# Designing a minibinder for a Georgenia STAS domain

The target is a STAS domain-containing protein from Georgenia.

Target sequence: MLNFNVRMDDPIGTTRVQVAGMLDVHNATEFSHMVHQVSEAAGTRACYDFTELDVVDSAGWAAVRTFVRDAQEYGGDVRPPANA

Starting minibinder: MSKEEKKELLKFLKKEALEILEENEGKGKSNKELGEEIANKLLNIIMAKGGEGSKFASLAAKIYIIGAKDISREEFKEKIKEIFEEALEEVEKE

The structures and binding effects described here all come from computation, and none has been measured.

## The nonpolar face of the interface

What does M47A do in the binder's second helix?

Result: Predicted binding is improved. Met47 lies against the target's Leu2, Phe4 and Met34, and alanine still reaches Phe4 and Met34. A methyl group seems to be enough here, perhaps because it lets the helix settle close without a long, flexible chain to accommodate. This mutant becomes the working design.

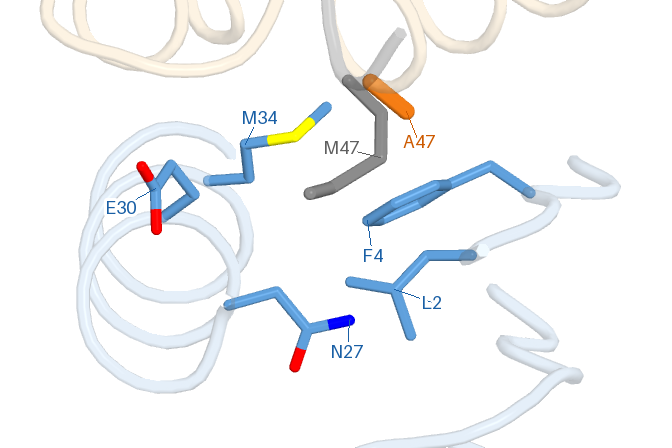
M47A beside target Leu2, Phe4 and Met34, with the old side chain in gray, the new one in orange and target residues in blue. The close-ups each come from a single predicted structure, whose polar contacts are dashed; the text goes by what most predictions agree on, which may be fewer bonds.

How does Y64F fare in the binder's third helix?

Result: The mutant is predicted to bind more tightly. Tyr64 touches the target's Val6, Arg7, Met8 and Thr15 and hydrogen-bonds to the Met8 backbone. Phenylalanine keeps the same neighbours without the bond, while binder Lys32 now bonds to that backbone. The ring appears to be the useful part, and a hydroxyl may cost more to bury than it repays. Y64F joins M47A in the working design.

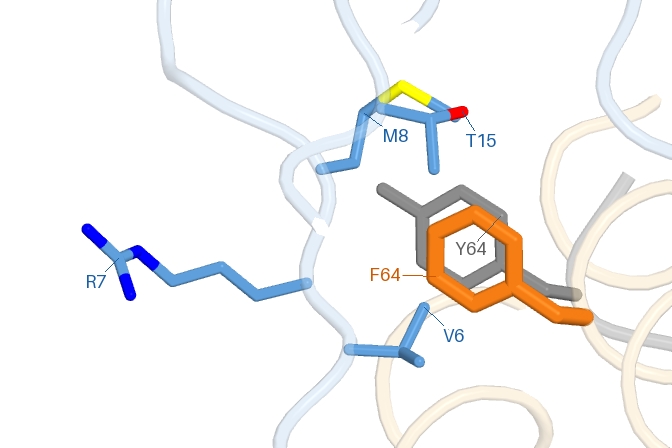
Y64F with target Val6, Arg7, Met8 and Thr15.

What happens with L43Y, in the second helix?

Result: There is a large predicted loss. Leu43 rests on the target's Phe4 and Val6, and tyrosine extends to Met34 and Val38 as well. However, binder Ser58 loses its packing and backbone hydrogen bond with target Gln37, and binder Ala61 leaves target Val38. The ring probably props the third helix away from the target, so leucine stays.

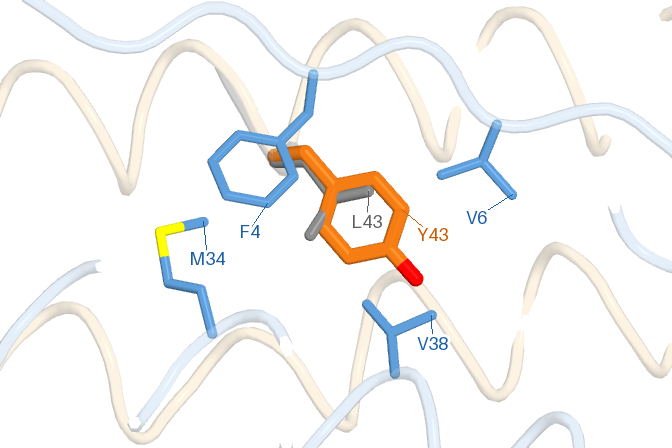
L43Y among target Phe4, Val6, Met34 and Val38.

## The second helix and the target's first strand

What is the effect of N40L, a turn earlier in the same helix?

Result: Predicted affinity decreases. Asn40 sits against the target's Asn5 and Val6 and hydrogen-bonds to the Val6 backbone. Leucine keeps the packing but cannot make the bond, and binder Lys32 also loses its links to target Met8 and Asp10. New contacts elsewhere do not compensate. A strand's edge exposes polar backbone groups, and covering one without supplying a partner is a likely cost. The substitution is dropped.

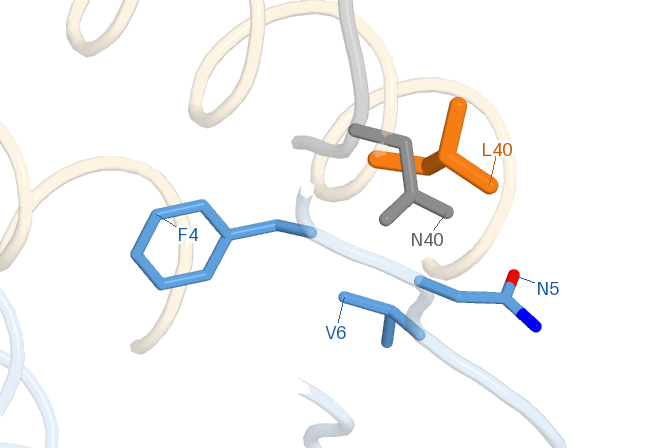
N40L next to target Phe4, Asn5 and Val6.

And N40Y, at the same position?

Result: This mutant is predicted to bind much more weakly. Tyrosine lies against the target's Phe4 and Asn5, giving up both the packing and the bond with Val6. Binder Asn44 gains a hydrogen bond to target Asn3, but binder Ser58 loses its backbone bond to target Gln37. Tyrosine's hydroxyl is presumably too far out to stand in for asparagine's amide, and Asn40 remains.

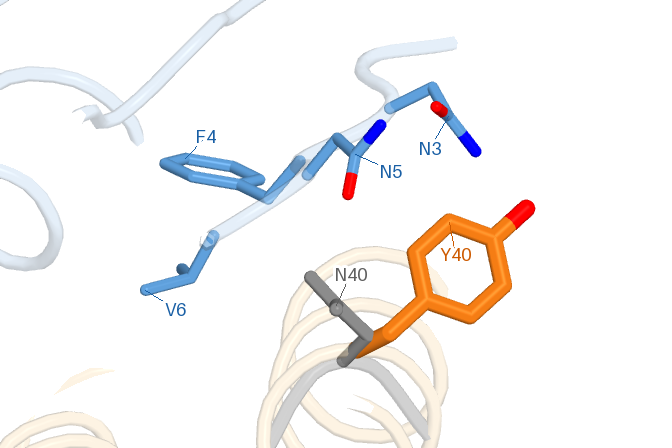
N40Y along target Asn3, Phe4, Asn5 and Val6.

Back at binder position 43, how does L43W compare with leucine?

Result: The substitution is predicted to be harmful. Tryptophan keeps target Val6 and adds Met34 and Val38, but leaves Phe4. Binder Ala47 comes away from target Leu2 and Met34, and the backbone bond from binder Ser58 to target Gln37 disappears again. Both aromatics seem to displace their neighbours, although the contacts do not explain why the larger one costs less. Leu43 is retained.

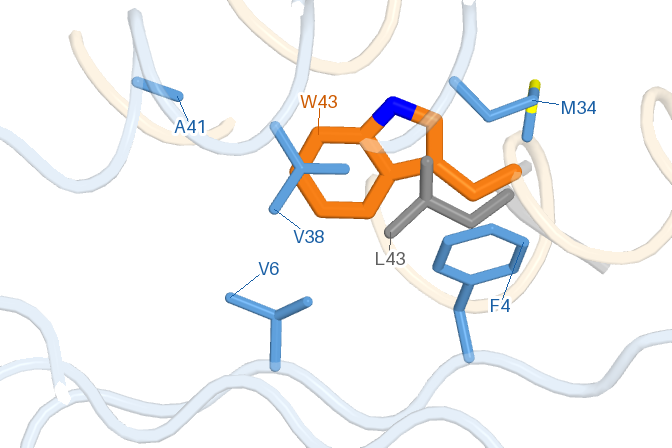
L43W with target Phe4, Val6, Met34, Val38 and Ala41.

What follows from N44H, one residue further along?

Result: Predicted binding is reduced. Asn44 nestles against the target's Asn3 and Phe4 and hydrogen-bonds to the Phe4 backbone, whereas histidine finds no lasting contact. Binder Ala47 also loses target Leu2 and Phe4, and binder Lys32 loses its bond to target Met8. Histidine can form hydrogen bonds, but its ring evidently does not reproduce the amide's geometry. It is not kept.

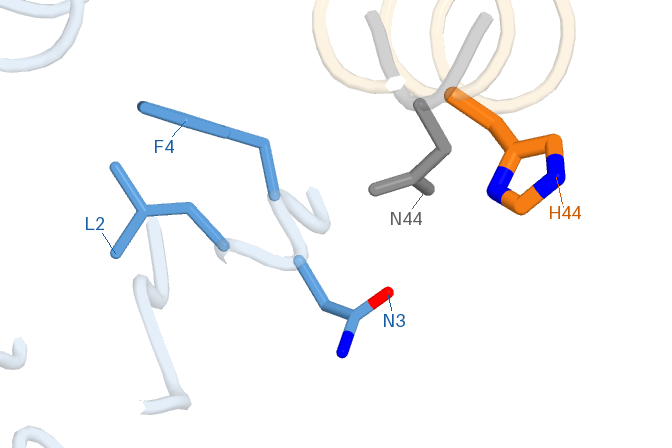
N44H near target Leu2, Asn3 and Phe4.

What about N44L?

Result: Predicted affinity decreases sharply. Leucine is close to asparagine in size, yet it has no polar group for the target's Phe4 backbone and makes no persistent contact. Binder Ala47 slips off target Leu2 and Met34, and the Lys32 bond goes too. Matching size alone appears insufficient, and the working design is unchanged.

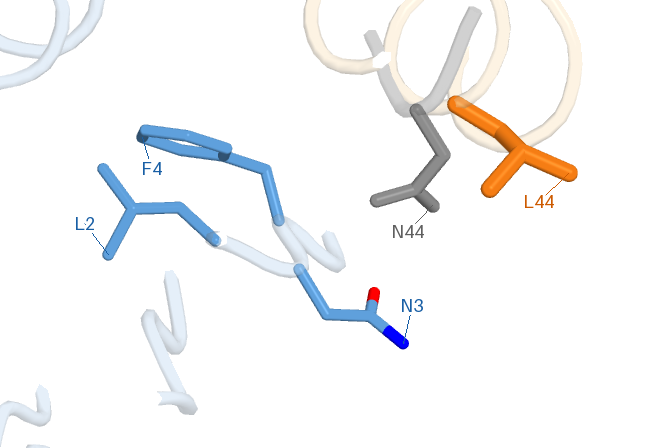
N44L beside target Leu2, Asn3 and Phe4.

How does N44Y do?

Result: It brings a predicted loss. Tyrosine reaches Met1 at the target's tip, abandoning Asn3 and Phe4, and the same Ala47 and Lys32 contacts vanish as with histidine. Every replacement here loses the Phe4 backbone bond and loosens other contacts, which suggests that Asn44 holds the helix in register with the strand. Asparagine stays.

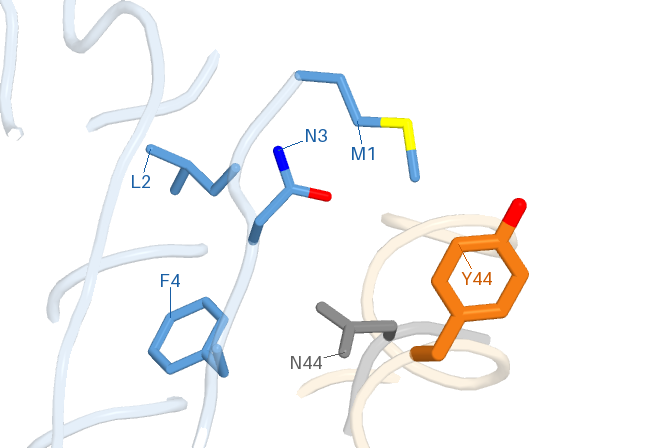
N44Y with target Met1, Leu2, Asn3 and Phe4.

## The third helix and the target's helix

What does A61R do in the binder's third helix?

Result: Predicted binding is greatly reduced. Ala61 sits against the target's Val38. With arginine, the binder is modelled in another arrangement, where the new side chain touches target Met8 and hydrogen-bonds to Thr15 and the Pro11 backbone. Those bonds belong to a shifted complex, probably because a long, charged residue cannot fit the original snug, nonpolar spot. Ala61 is kept.

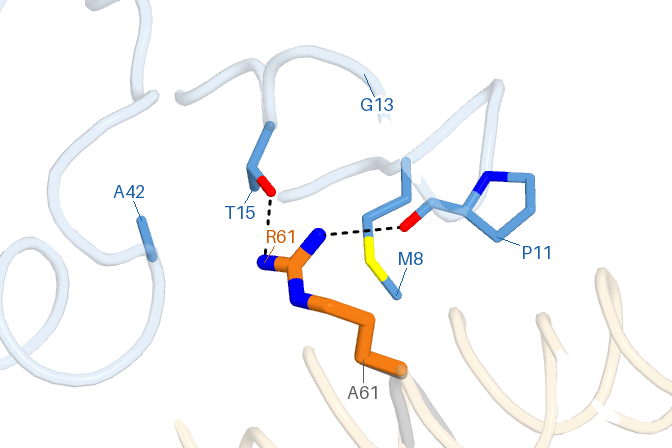
A61R with target Met8, Pro11, Gly13, Thr15 and Ala42, the old binder overlaid on the new pose.

How does S58A, a turn earlier, affect the design?

Result: Predicted binding is essentially unchanged. Ser58 meets the target's Gln37 through packing and through side-chain and backbone hydrogen bonds. Alanine loses only the side-chain bond, which seems to be worth little, perhaps because water can satisfy these groups equally well. The working design keeps serine.

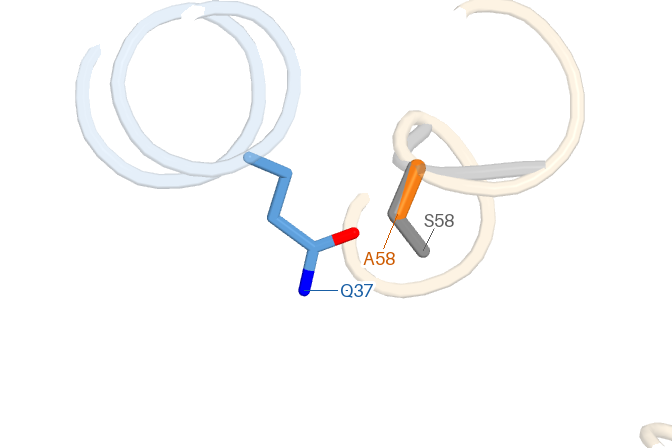
S58A facing target Gln37.

## Around the target's strands and neighbouring loops

Returning to the second helix, what happens with N40T?

Result: There is a large predicted gain. Threonine preserves the hydrogen bond to the target's Val6 backbone while shedding asparagine's packing against Asn5 and Val6. Binder Glu36 and Ala39 now touch target Val6, and binder Phe64 reaches target Val17. A shorter polar side chain may let the surfaces close up while still satisfying the strand edge.

The leucine mutant showed similar Ala39 and Phe64 contacts but lacked the bond, which supports this reading. Both mutants lose binder Lys32's links to target Met8 and Asp10, so those look dispensable. N40T enters the working design.

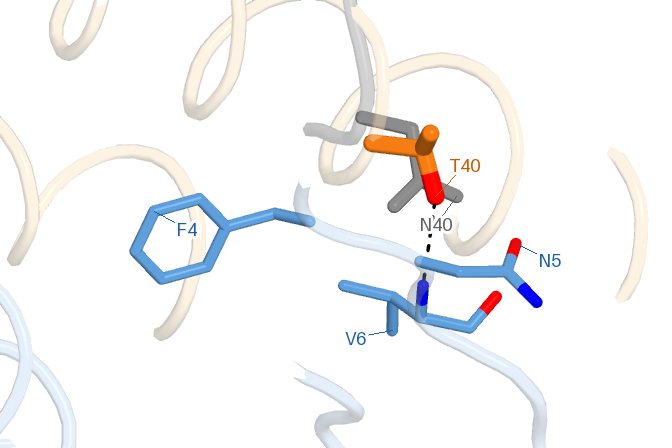
N40T beside target Phe4, Asn5 and Val6.

What does I65P do in the third helix?

Result: The substitution is predicted to be harmless, with no clear benefit. Ile65 leans on the target's Ala42 and Arg45, while proline only grazes Arg45. These contacts apparently contribute little. Proline usually strains a helix, and the contacts do not show why it is tolerated here. Isoleucine remains.

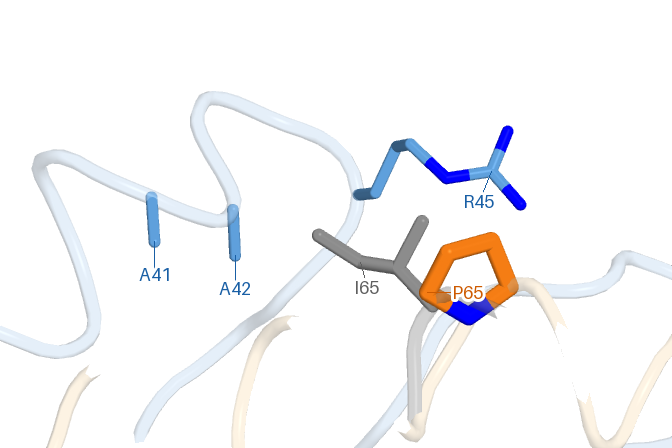
I65P near target Ala41, Ala42 and Arg45.

Next door, how does F64L fare?

Result: Predicted affinity stays about level. In the working design, Phe64 now sits among the target's Val6, Thr15, Val17, Val38, Ala42 and Ala46. Leucine touches Val6, Arg7 and Met8 instead. Binder Glu36 and Ala39 lose target Val6, but binder Leu43 gains it and binder Lys32 regains its bond to target Met8. This rearrangement may offset the lost packing, so an aromatic ring does not seem essential. Phe64 is retained.

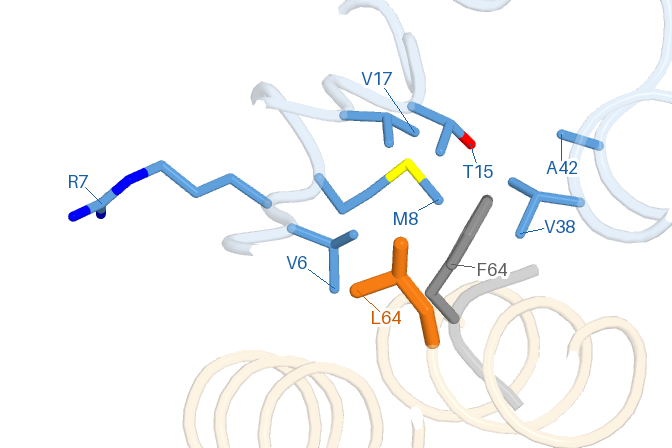
F64L among target Val6, Arg7, Met8, Thr15, Val17, Val38 and Ala42.

What comes of K32H, in the second helix?

Result: Predicted binding is much the same. Lys32 by now only rests against the target's Met8, and histidine does likewise while also touching Pro11. Neither lysine's charge nor the added contact appears to matter much at this edge of the interface. Lysine stays.

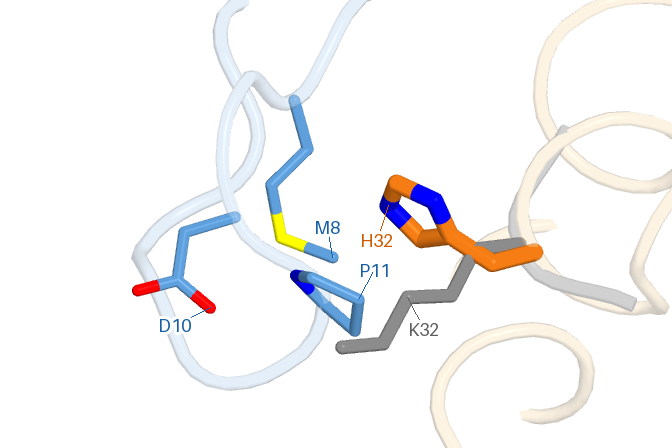
K32H with target Met8, Asp10 and Pro11.

What happens when F64Y restores the original tyrosine?

Result: The mutant is predicted to bind more weakly. Tyrosine keeps the target's Val6 and Thr15 but loses Val17, Val38, Ala42 and Ala46. Its hydroxyl probably keeps the ring out of this largely nonpolar pocket, in agreement with the earlier comparison of the two residues. Phenylalanine stays.

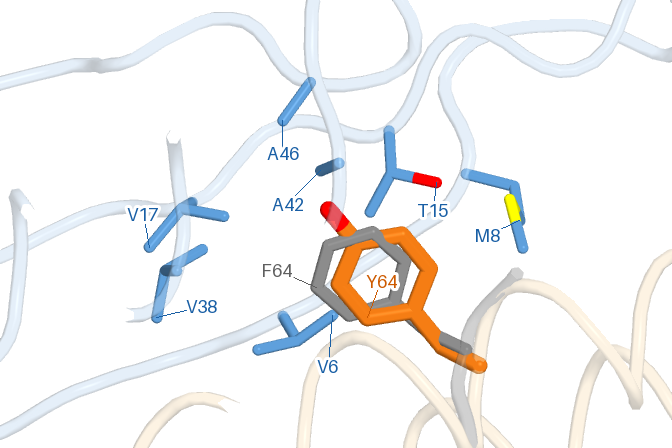
F64Y with target Val6, Met8, Thr15, Val17, Val38, Ala42 and Ala46.

## The whole interface

The best design overall is M47A + Y64F + N40T. It is predicted to bind much more tightly than the starting minibinder, and its interface is modelled with confidence.

Final sequence: MSKEEKKELLKFLKKEALEILEENEGKGKSNKELGEEIATKLLNIIAAKGGEGSKFASLAAKIFIIGAKDISREEFKEKIKEIFEEALEEVEKE

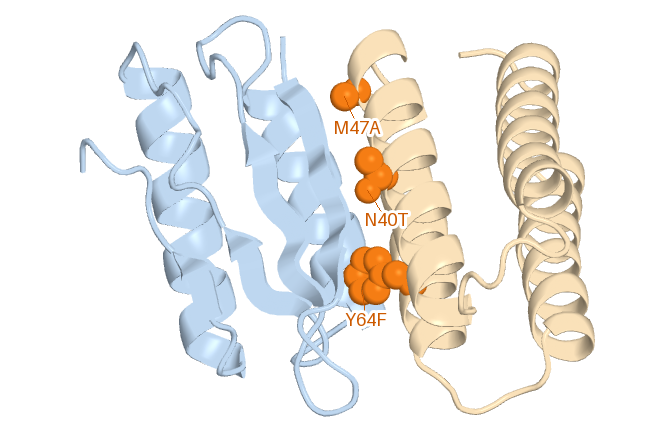
The final complex, with the target in pale blue, the binder in pale orange and side chains that differ from the start as orange spheres.

The predictions favor a binder that hydrogen-bonds to the edge of the target's first strand through compact polar side chains. Threonine at binder position 40 serves the target's Val6 backbone, and asparagine at 44 serves the Phe4 backbone. Leucine and tyrosine are disfavored at both positions, as is histidine at 44.

Beside that strand, the predictions favor nonpolar residues of the appropriate size: leucine at binder position 43 and alanine at 47 against target Phe4 and Met34, and alanine at 61 against target Val38. Position 64 suits phenylalanine or leucine near target Val6. Binder positions 32, 58 and 65 tolerate the substitutions tried.

The choices to avoid are bulky aromatics at 43, a long charged side chain at 61 and tyrosine's hydroxyl at 64. In these models, extra contacts from a large side chain are a poor trade when they disturb how the binder's helices sit on the target.